The site on this target is a difficult mix: several arginines spread positive charge across it, an acid sits among them, and between the charges lie small nonpolar patches. A binder has to answer the arginines with acids, bury enough greasy surface to hold on, and avoid placing a charge where nothing balances it.

The target is an HTH hxlR-type domain-containing protein from Mycobacteriales; domains of this family are winged helix-turn-helix folds found in bacterial transcription regulators. The binder is an 82-residue minibinder. Every structure and every binding effect described here is a structure prediction model's reasonable guess, not a laboratory measurement.

Target sequence: MQAGAYIDSVSESSTLAYDVFAKKCPSRQVFEHVTGKWGALVLGTLGTGPQRFGEIRAQVEGISDRMLTQTLRTLCDDGLAVRATASPAHPDYQLTDAGQVVAVAVRTLIAAVEAAMERGAGG
Starting binder: SNLSKYSKKQRKVIIKIAMKALPLALQYMKNDGIKVDPEVAAQLAELVGEIIVEDGDLDDNISDEEIMMLFDWAYERYEAAQ

In the starting model, helix 3 of the binder does much of the work. W73 lies on the target's F53, G54, R57 and D65 and hydrogen-bonds to D65. M69 covers L72, R73 and Y93, and L70 sits on T69. Around them, binder acids face target arginines: E76 and E79 pair with R52, D57 and E66 with R66, E65 with R73, and D32 and D72 with R83. From helix 2, I51 and I52 rest against D65 and R66. The starting design is the first running best.

### Step 1: I34M + W73E + E76V

This step made three swaps at once. I34, in a loop, touched the target's A89. W73, on helix 3, covered F53, G54, R57 and D65 and hydrogen-bonded to D65. E76, also on helix 3, formed a salt bridge with R52, and its side chain hydrogen-bonded to the backbone of F53 and G54.

I34M + W73E + E76V, predicted call: much worse. The running best stayed as it was. The model could not place the variant with any confidence, so there are no new contacts to read. The step removed a large aromatic and an arginine-pairing acid together, and it cannot say which loss mattered.

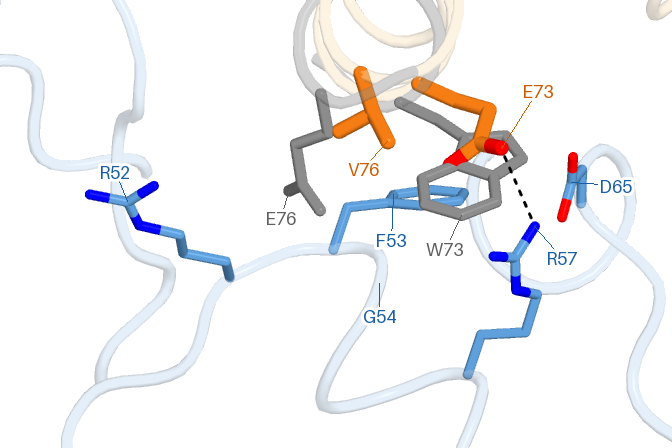
Close-up of W73E and E76V near the target's R52, F53, G54, R57 and D65, with old side chains in gray, new ones in orange and target residues in blue. Only one of the repeated predictions is pictured each time, with dashes for its possible hydrogen bonds; the discussion ignores those that don't recur across predictions.

### Step 2: I34V

This swap changed I34 alone, trimming the loop side chain that rested on the target's A89.

The modeled complex suggests that I34V, versus the running best, leaves binding to the target about the same. The design was not carried forward. V34 no longer held a steady contact with the target, and the binder's E65 no longer sat close to the target's D77, a pairing of like charges. The contact with A89 was probably worth little, since losing it cost nothing visible.

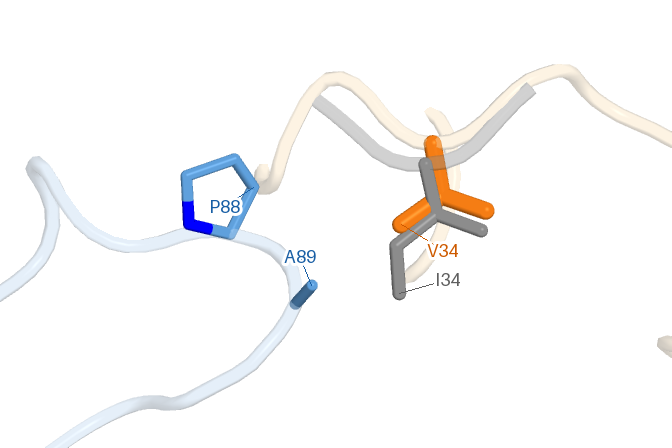
Close-up of I34V beside the target's P88 and A89.

### Step 3: W73E

Here the helix 3 tryptophan was swapped by itself. W73 covered the target's F53, G54, R57 and D65 and hydrogen-bonded to D65.

Carrying W73E, the binder is predicted to be severely impaired in binding in relation to the running best, which was kept. No reliable placement came out of the model. The likely reason is that glutamate gives up the broad aromatic surface and brings a negative charge toward D65, itself an acid. This swap alone was enough to produce a collapse like that of step 1, so the parts played there by I34M and E76V remain unknown.

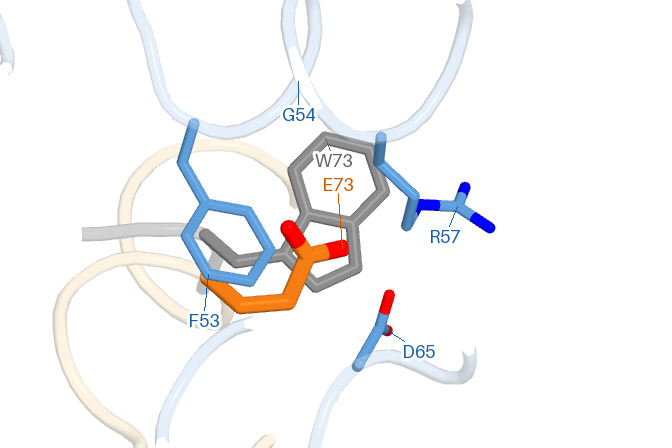
Close-up of W73E with the target's F53, G54, R57 and D65.

### Step 4: S63N

S63 sits in the loop before helix 3, where it hydrogen-bonded to the target's R73. The swap put a slightly larger polar side chain in its place.

The effect of S63N on binding, judged against the running best, is predicted to be roughly neutral, and the running best did not change. N63 made only a glancing contact with R73, and E65 again moved out of D77's reach. The serine's hydrogen bond seems to have been dispensable, perhaps because R73 had other binder partners.

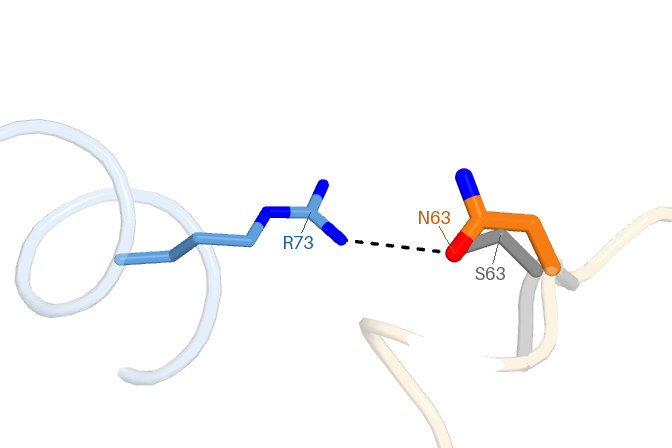
Close-up of S63N beside the target's R73.

### Step 5: I52T + E65G + E66D

Three swaps came together. I52, on helix 2, rested on the target's R66. E65, on helix 3, formed a salt bridge with R73 but also lay near the acid D77. Its neighbor E66 formed a salt bridge with R66.

The binder bearing I52T + E65G + E66D is predicted to outperform the running best, and it became the new running best. T52 still lay against R66. G65 scarcely met R73, while D66, one carbon shorter than the glutamate, now touched T69 and took over the salt bridge with R73. One plausible reading is that a single acid facing R73 suits the site better than a pair of acids with one near D77. Because the swaps were made together, none can be credited alone.

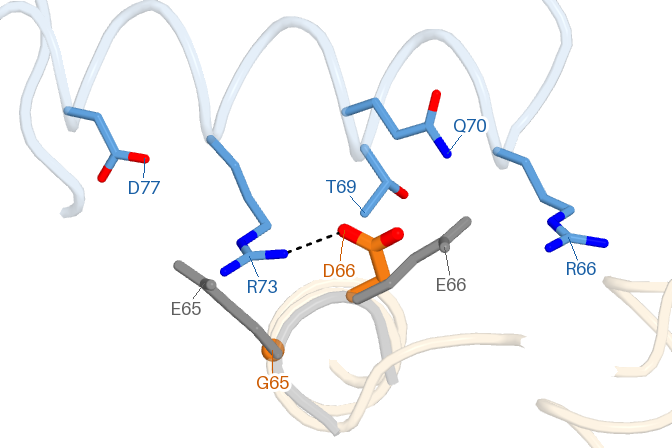
Close-up of E66D and E65G with the target's R66, T69, Q70, R73 and D77.

### Step 6: D66L

D66 had just arrived on helix 3, where it touched the target's T69 and formed a salt bridge with R73. This swap replaced it with a nonpolar side chain of similar size.

D66L, predicted call: much worse. The running best kept D66. The variant had no dependable pose. Leucine cannot pair with an arginine, so the probable cause is the loss of negative charge opposite R73.

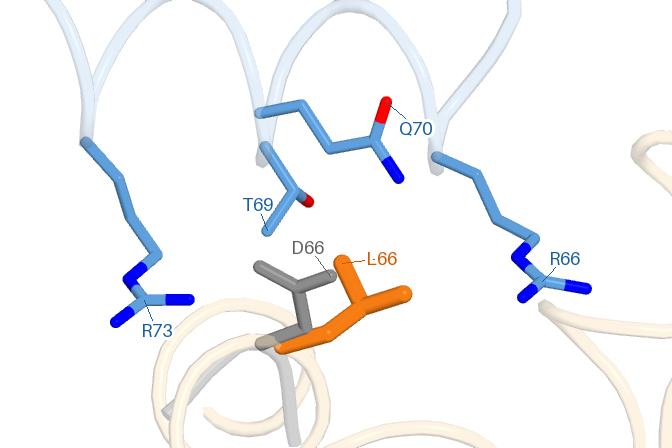
Close-up of D66L, laid onto the earlier design's pose, with the target's R66, T69, Q70 and R73.

### Step 7: L70R

L70, on helix 3, was resting against the target's D65 in the running best. The swap introduced a long, positively charged side chain.

The modeled complex suggests that L70R, versus the running best, greatly loosens binding to the target, and the swap was dropped. The model settled on no convincing arrangement. Having the acid D65 nearby evidently did not make arginine welcome. More likely, the position needs a compact nonpolar side chain, and a long charged one does not fit.

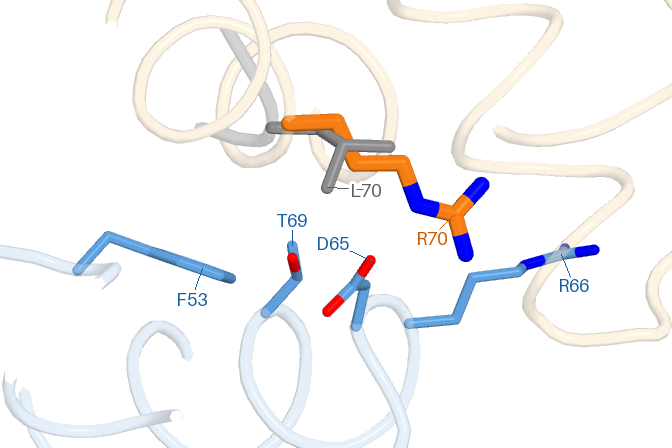
Close-up of L70R, laid onto the earlier design's pose, with the target's F53, D65, R66 and T69.

### Step 8: M69I

M69, on helix 3, covered the target's T69, L72, R73 and Y93. The swap kept the position nonpolar but exchanged a long, flexible side chain for a shorter, branched one.

Carrying M69I, the binder is predicted to be improved in binding in relation to the running best, and I69 was carried forward. I69 touched F53, T69, L72 and R73. It gave up Y93, which D72 of the binder now met, while L70 lost its contact with D65. A stiffer nonpolar side chain that also reaches F53 may simply suit this patch better.

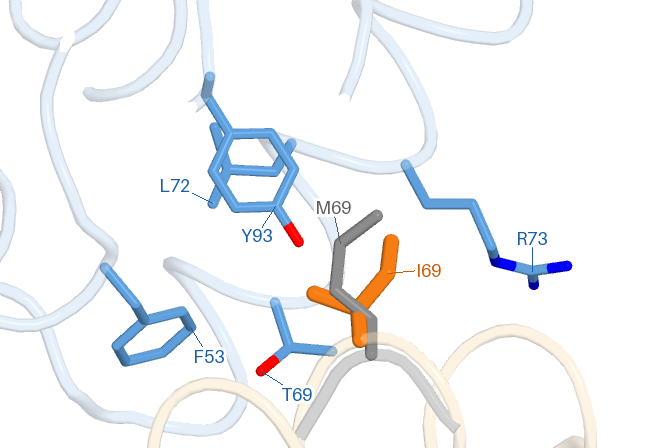
Close-up of M69I with the target's F53, T69, L72, R73 and Y93.

### Step 9: D59E + G65D + Y75N

Three swaps were combined again. D59, in a loop, hydrogen-bonded to the target's R66 through its own backbone. G65 just grazed R73, and Y75, farther along helix 3, just grazed A89.

The effect of D59E + G65D + Y75N on binding, judged against the running best, is predicted to be a large reduction, so none of the three was kept. The model offered no trustworthy pose. The old contacts were too slight to explain so large a drop, and nothing here separates the three swaps.

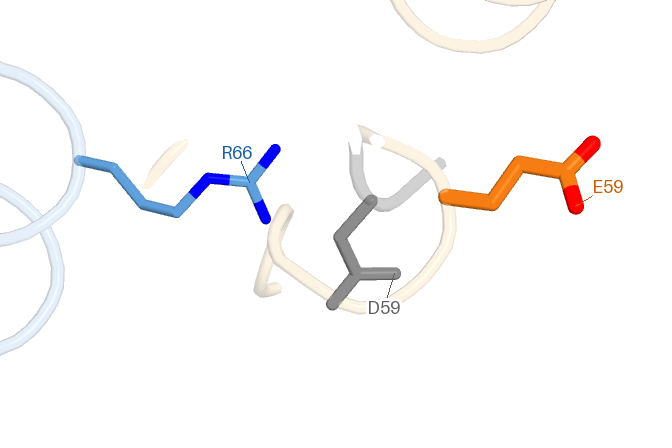
Close-up of D59E, laid onto the earlier design's pose, with the target's R66.

### Step 10: I51H

I51, on helix 2, rested on the target's D65. The swap replaced an aliphatic side chain with a polar ring.

The binder bearing I51H is predicted to underperform the running best by a wide margin, and I51 stayed. Again the model found no position it could support. The likeliest reason is that this spot depends on a nonpolar side chain, which histidine does not supply even with an acid close by.

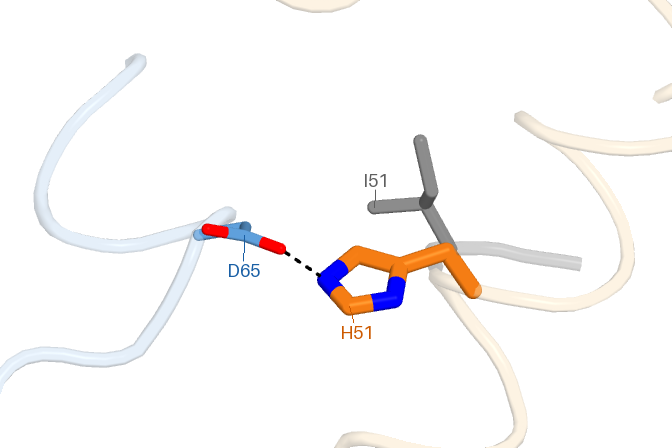
Close-up of I51H beside the target's D65.

### Step 11: I69E

I69, brought in at step 8, touched the target's F53, T69, L72 and R73. This swap put an acid there.

I69E, predicted call: much worse. The running best kept its isoleucine. No credible placement emerged. A charge set against F53 and L72 is probably costly, and the neighboring R73 did not appear to make up for it.

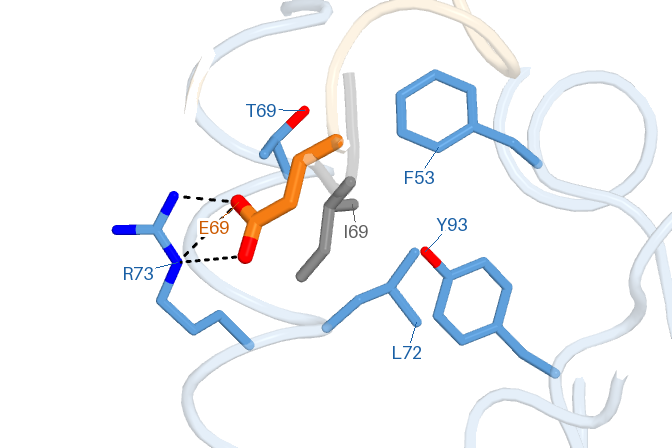
Close-up of I69E with the target's F53, T69, L72, R73 and Y93.

### Step 12: Y75R

Y75, on helix 3, had only a marginal contact with the target's A89. The swap traded its aromatic ring for a long, positively charged side chain.

The modeled complex suggests that Y75R, versus the running best, tightens binding to the target, and the design became the new running best. The side chain of R75 hydrogen-bonded to the backbone of A89. In the same model, the binder's E76 lost its salt bridge with R52. The likely gain is a definite polar contact where there had been almost none.

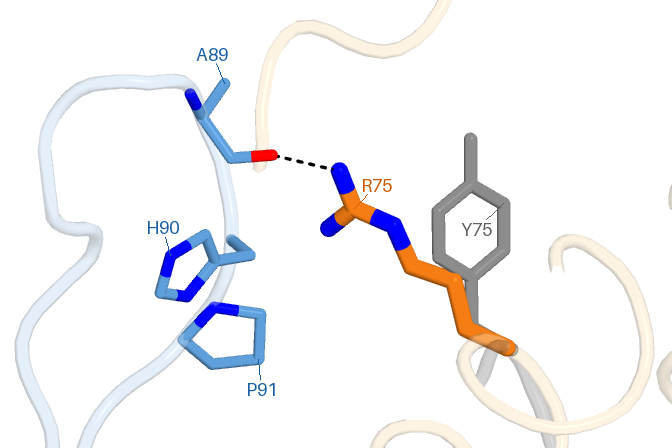
Close-up of Y75R with the target's A89, H90 and P91.

### Step 13: S63A

The loop serine S63 hydrogen-bonded to the target's R73. This swap removed its hydroxyl group.

Carrying S63A, the binder is predicted to be about unchanged in binding in relation to the running best, and the serine was retained. A63 only brushed R73. As with S63N, losing the hydrogen bond made little difference, which fits a minor role for this side chain while D66 still pairs with R73.

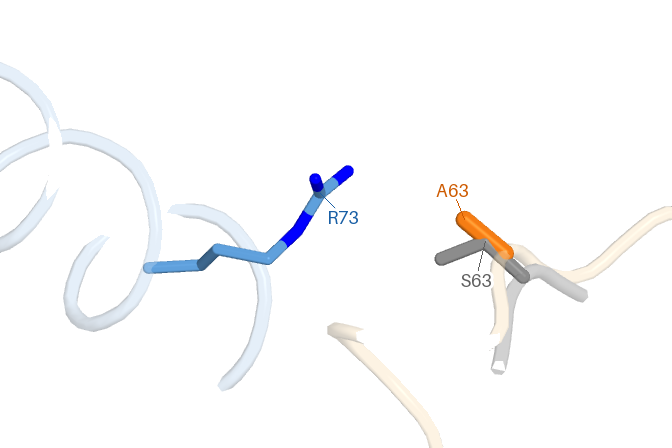
Close-up of S63A beside the target's R73.

### Step 14: T52I

This swap returned position 52, on helix 2, to its original isoleucine. T52 lay against the target's R66 and hydrogen-bonded to it through the binder's backbone.

The effect of T52I on binding, judged against the running best, is predicted to be close to neutral, and T52 stayed in place. I52 still lay against R66. Nearby, D55 touched D65 and its side chain hydrogen-bonded to the backbone of R66, N61 made a backbone hydrogen bond to R66, and E54 moved away from D65. These gains may have offset the lost bond. The result also hints that I52T was not the main source of the gain in step 5, although the background had changed by then.

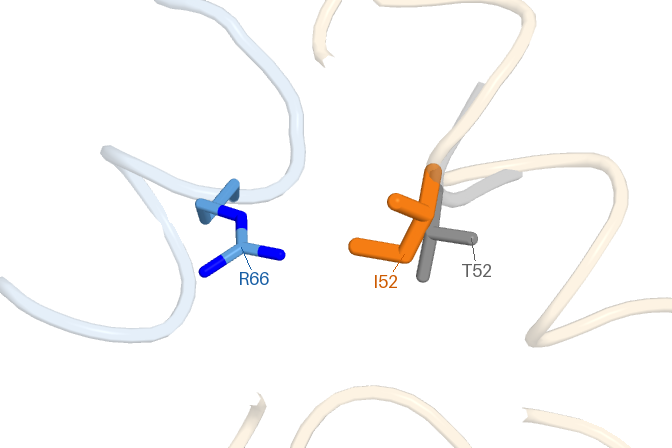
Close-up of T52I beside the target's R66.

### Step 15: R75S

R75, on helix 3, used its side chain to hydrogen-bond to the backbone of the target's A89. The swap cut it back to a small polar residue.

The binder bearing R75S is predicted to underperform the running best, and the arginine was kept. S75 had no lasting contact with the target. S63 also lost its hydrogen bond to R73, although D66 now touched R73 and E76 regained its salt bridge with R52. Serine is probably too short to replace what arginine did at A89.

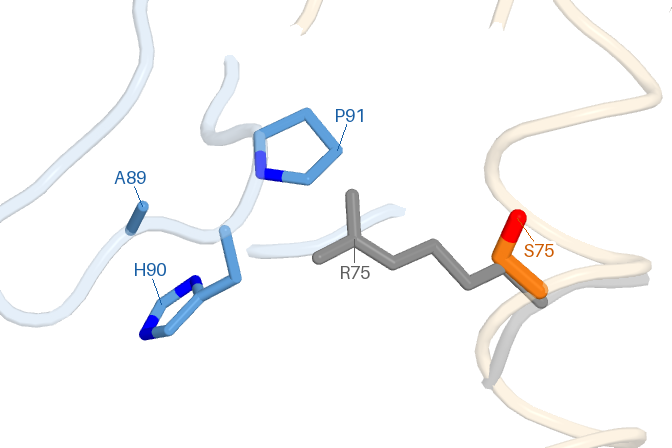
Close-up of R75S with the target's A89, H90 and P91.

### Step 16: E79R

E79, near the end of helix 3, scarcely reached the target's R52 in the running best. The swap reversed its charge.

E79R, predicted call: no real difference. The running best was left alone. The side chain of R79 hydrogen-bonded to the backbone of A89, R75 now touched P91, and E76 regained its salt bridge with R52. On paper these contacts look favorable, and they do not explain why no gain was predicted.

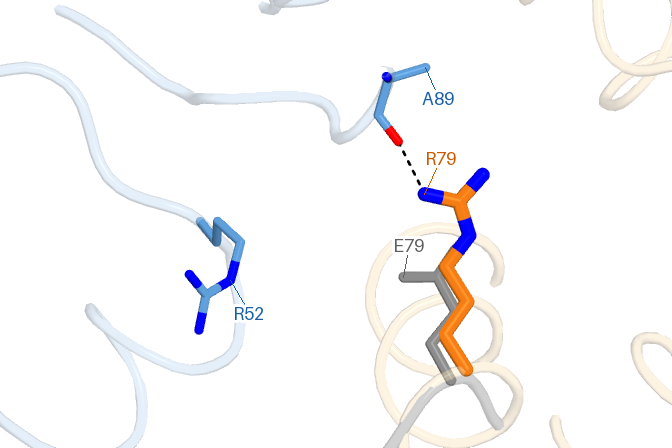
Close-up of E79R with the target's R52 and A89.

### Step 17: D32N + I69F + W73E

Three swaps were made together. D32, on helix 1, formed a salt bridge with the target's R83. I69 touched F53, T69, L72 and R73. W73 covered F53, G54, R57 and D65 and hydrogen-bonded to D65.

The modeled complex suggests that D32N + I69F + W73E, versus the running best, greatly loosens binding to the target, and nothing was carried forward. The model gave no pose worth interpreting. W73E had been enough on its own in the starting design, so it may account for the drop here. The effects of D32N and I69F stay hidden behind it.

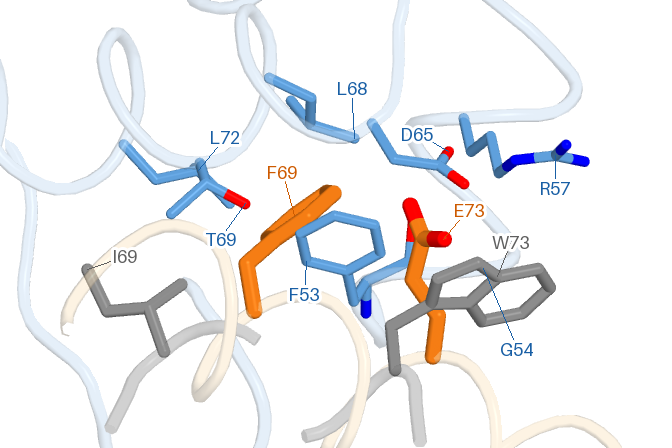
Close-up of I69F and W73E, laid onto the earlier design's pose, with the target's F53, G54, R57, D65, L68, T69 and L72.

### Step 18: W73E + R75M + E76D

This step changed three helix 3 residues. W73 held the same aromatic contacts with the target as before, R75 hydrogen-bonded to the backbone of A89, and E76 touched R52 while its side chain hydrogen-bonded to the backbone of F53 and G54.

Carrying W73E + R75M + E76D, the binder is predicted to be severely impaired in binding in relation to the running best, which stood. This time there were contacts to read. E73 touched only F53, M75 barely met A89, and D76 formed a salt bridge with R52. Elsewhere, I34 touched A89, and the binder's R77 paired with D65 but sat near R57, a like charge. The lost aromatic surface probably weighed heavily, though the three swaps cannot be separated.

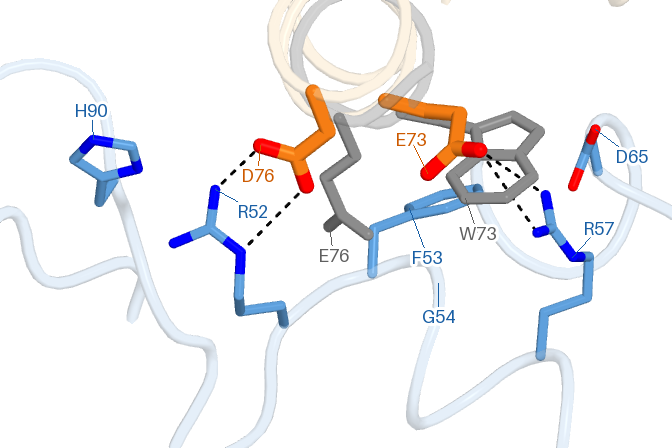
Close-up of W73E and E76D with the target's R52, F53, G54, R57, D65 and H90.

### Step 19: Y28F + L70F + D72G

The three swaps fell on two helices. Y28, on helix 1, lightly touched the target's R83 and P91. L70, on helix 3, rested on T69. D72, also on helix 3, met R83, P91 and Y93, with a salt bridge to R83 and a hydrogen bond to Y93.

The effect of Y28F + L70F + D72G on binding, judged against the running best, is predicted to be a large reduction, and the running best held. The model produced no pose to rely on. Glycine has no side chain with which to pair with R83, so D72G is a reasonable suspect, but the step does not isolate it.

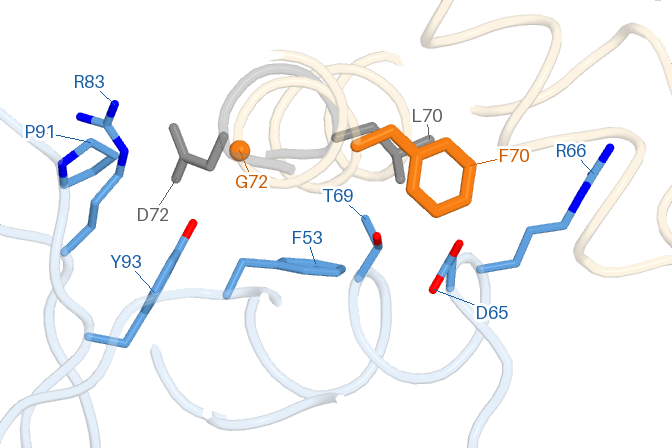
Close-up of D72G and L70F, laid onto the earlier design's pose, with the target's F53, D65, R66, T69, R83, P91 and Y93.

### The final design

The overall best is the running best from step 12, which differs from the start by I52T + E65G + E66D + M69I + Y75R. It is predicted to bind far better than the starting design, in a pose the model holds with confidence.

Final binder: SNLSKYSKKQRKVIIKIAMKALPLALQYMKNDGIKVDPEVAAQLAELVGEITVEDGDLDDNISDGDIMILFDWARERYEAAQ

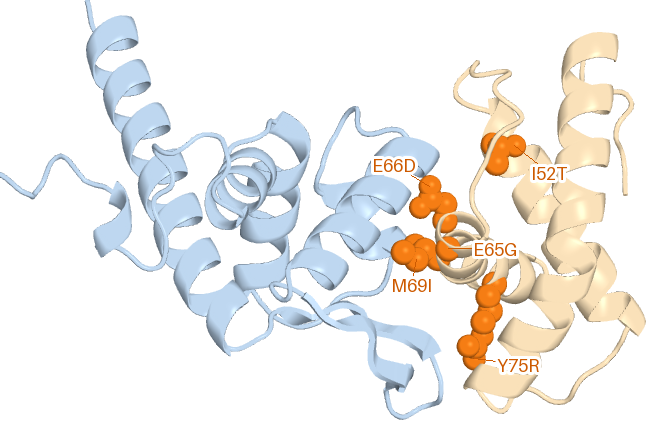
The whole final complex, with the target in pale blue, the binder in pale orange, and the side chains that differ from the start shown as orange spheres.

### What this target wants from a binder

The predictions favor a nonpolar center on helix 3 with acids placed around it. Position 73 wants a broad aromatic: tryptophan covers the target's F53, G54, R57 and D65, and glutamate there was predicted to be ruinous alone and appeared in three failed combinations. Position 69 wants a nonpolar side chain, with isoleucine favored over methionine and an acid strongly disfavored; phenylalanine was tried only alongside W73E, so it remains open. Position 70 favors leucine over arginine, while phenylalanine there was never tested alone. On helix 2, position 51 favors isoleucine over histidine.

The arginines call for acids, but placement matters. Aspartate at 66, facing the target's R73, was strongly favored over leucine. D32 and D72, both facing R83, look worth keeping, as does E76 near R52, but each was changed only in company, so the case for them rests mostly on their contacts. D57 pairs with R66 and was never tested. Near the target's own acids, D65 and D77, extra negative charge is best treated with caution.

At position 75, the predictions favor arginine, whose side chain reaches the backbone of A89, over both tyrosine and serine. Positions 34, 52, 63 and 79 tolerated the single swaps tried there with little predicted change, so they offer room to adjust other properties. The main things to avoid are charge in the nonpolar center and the loss of the acid that faces R73.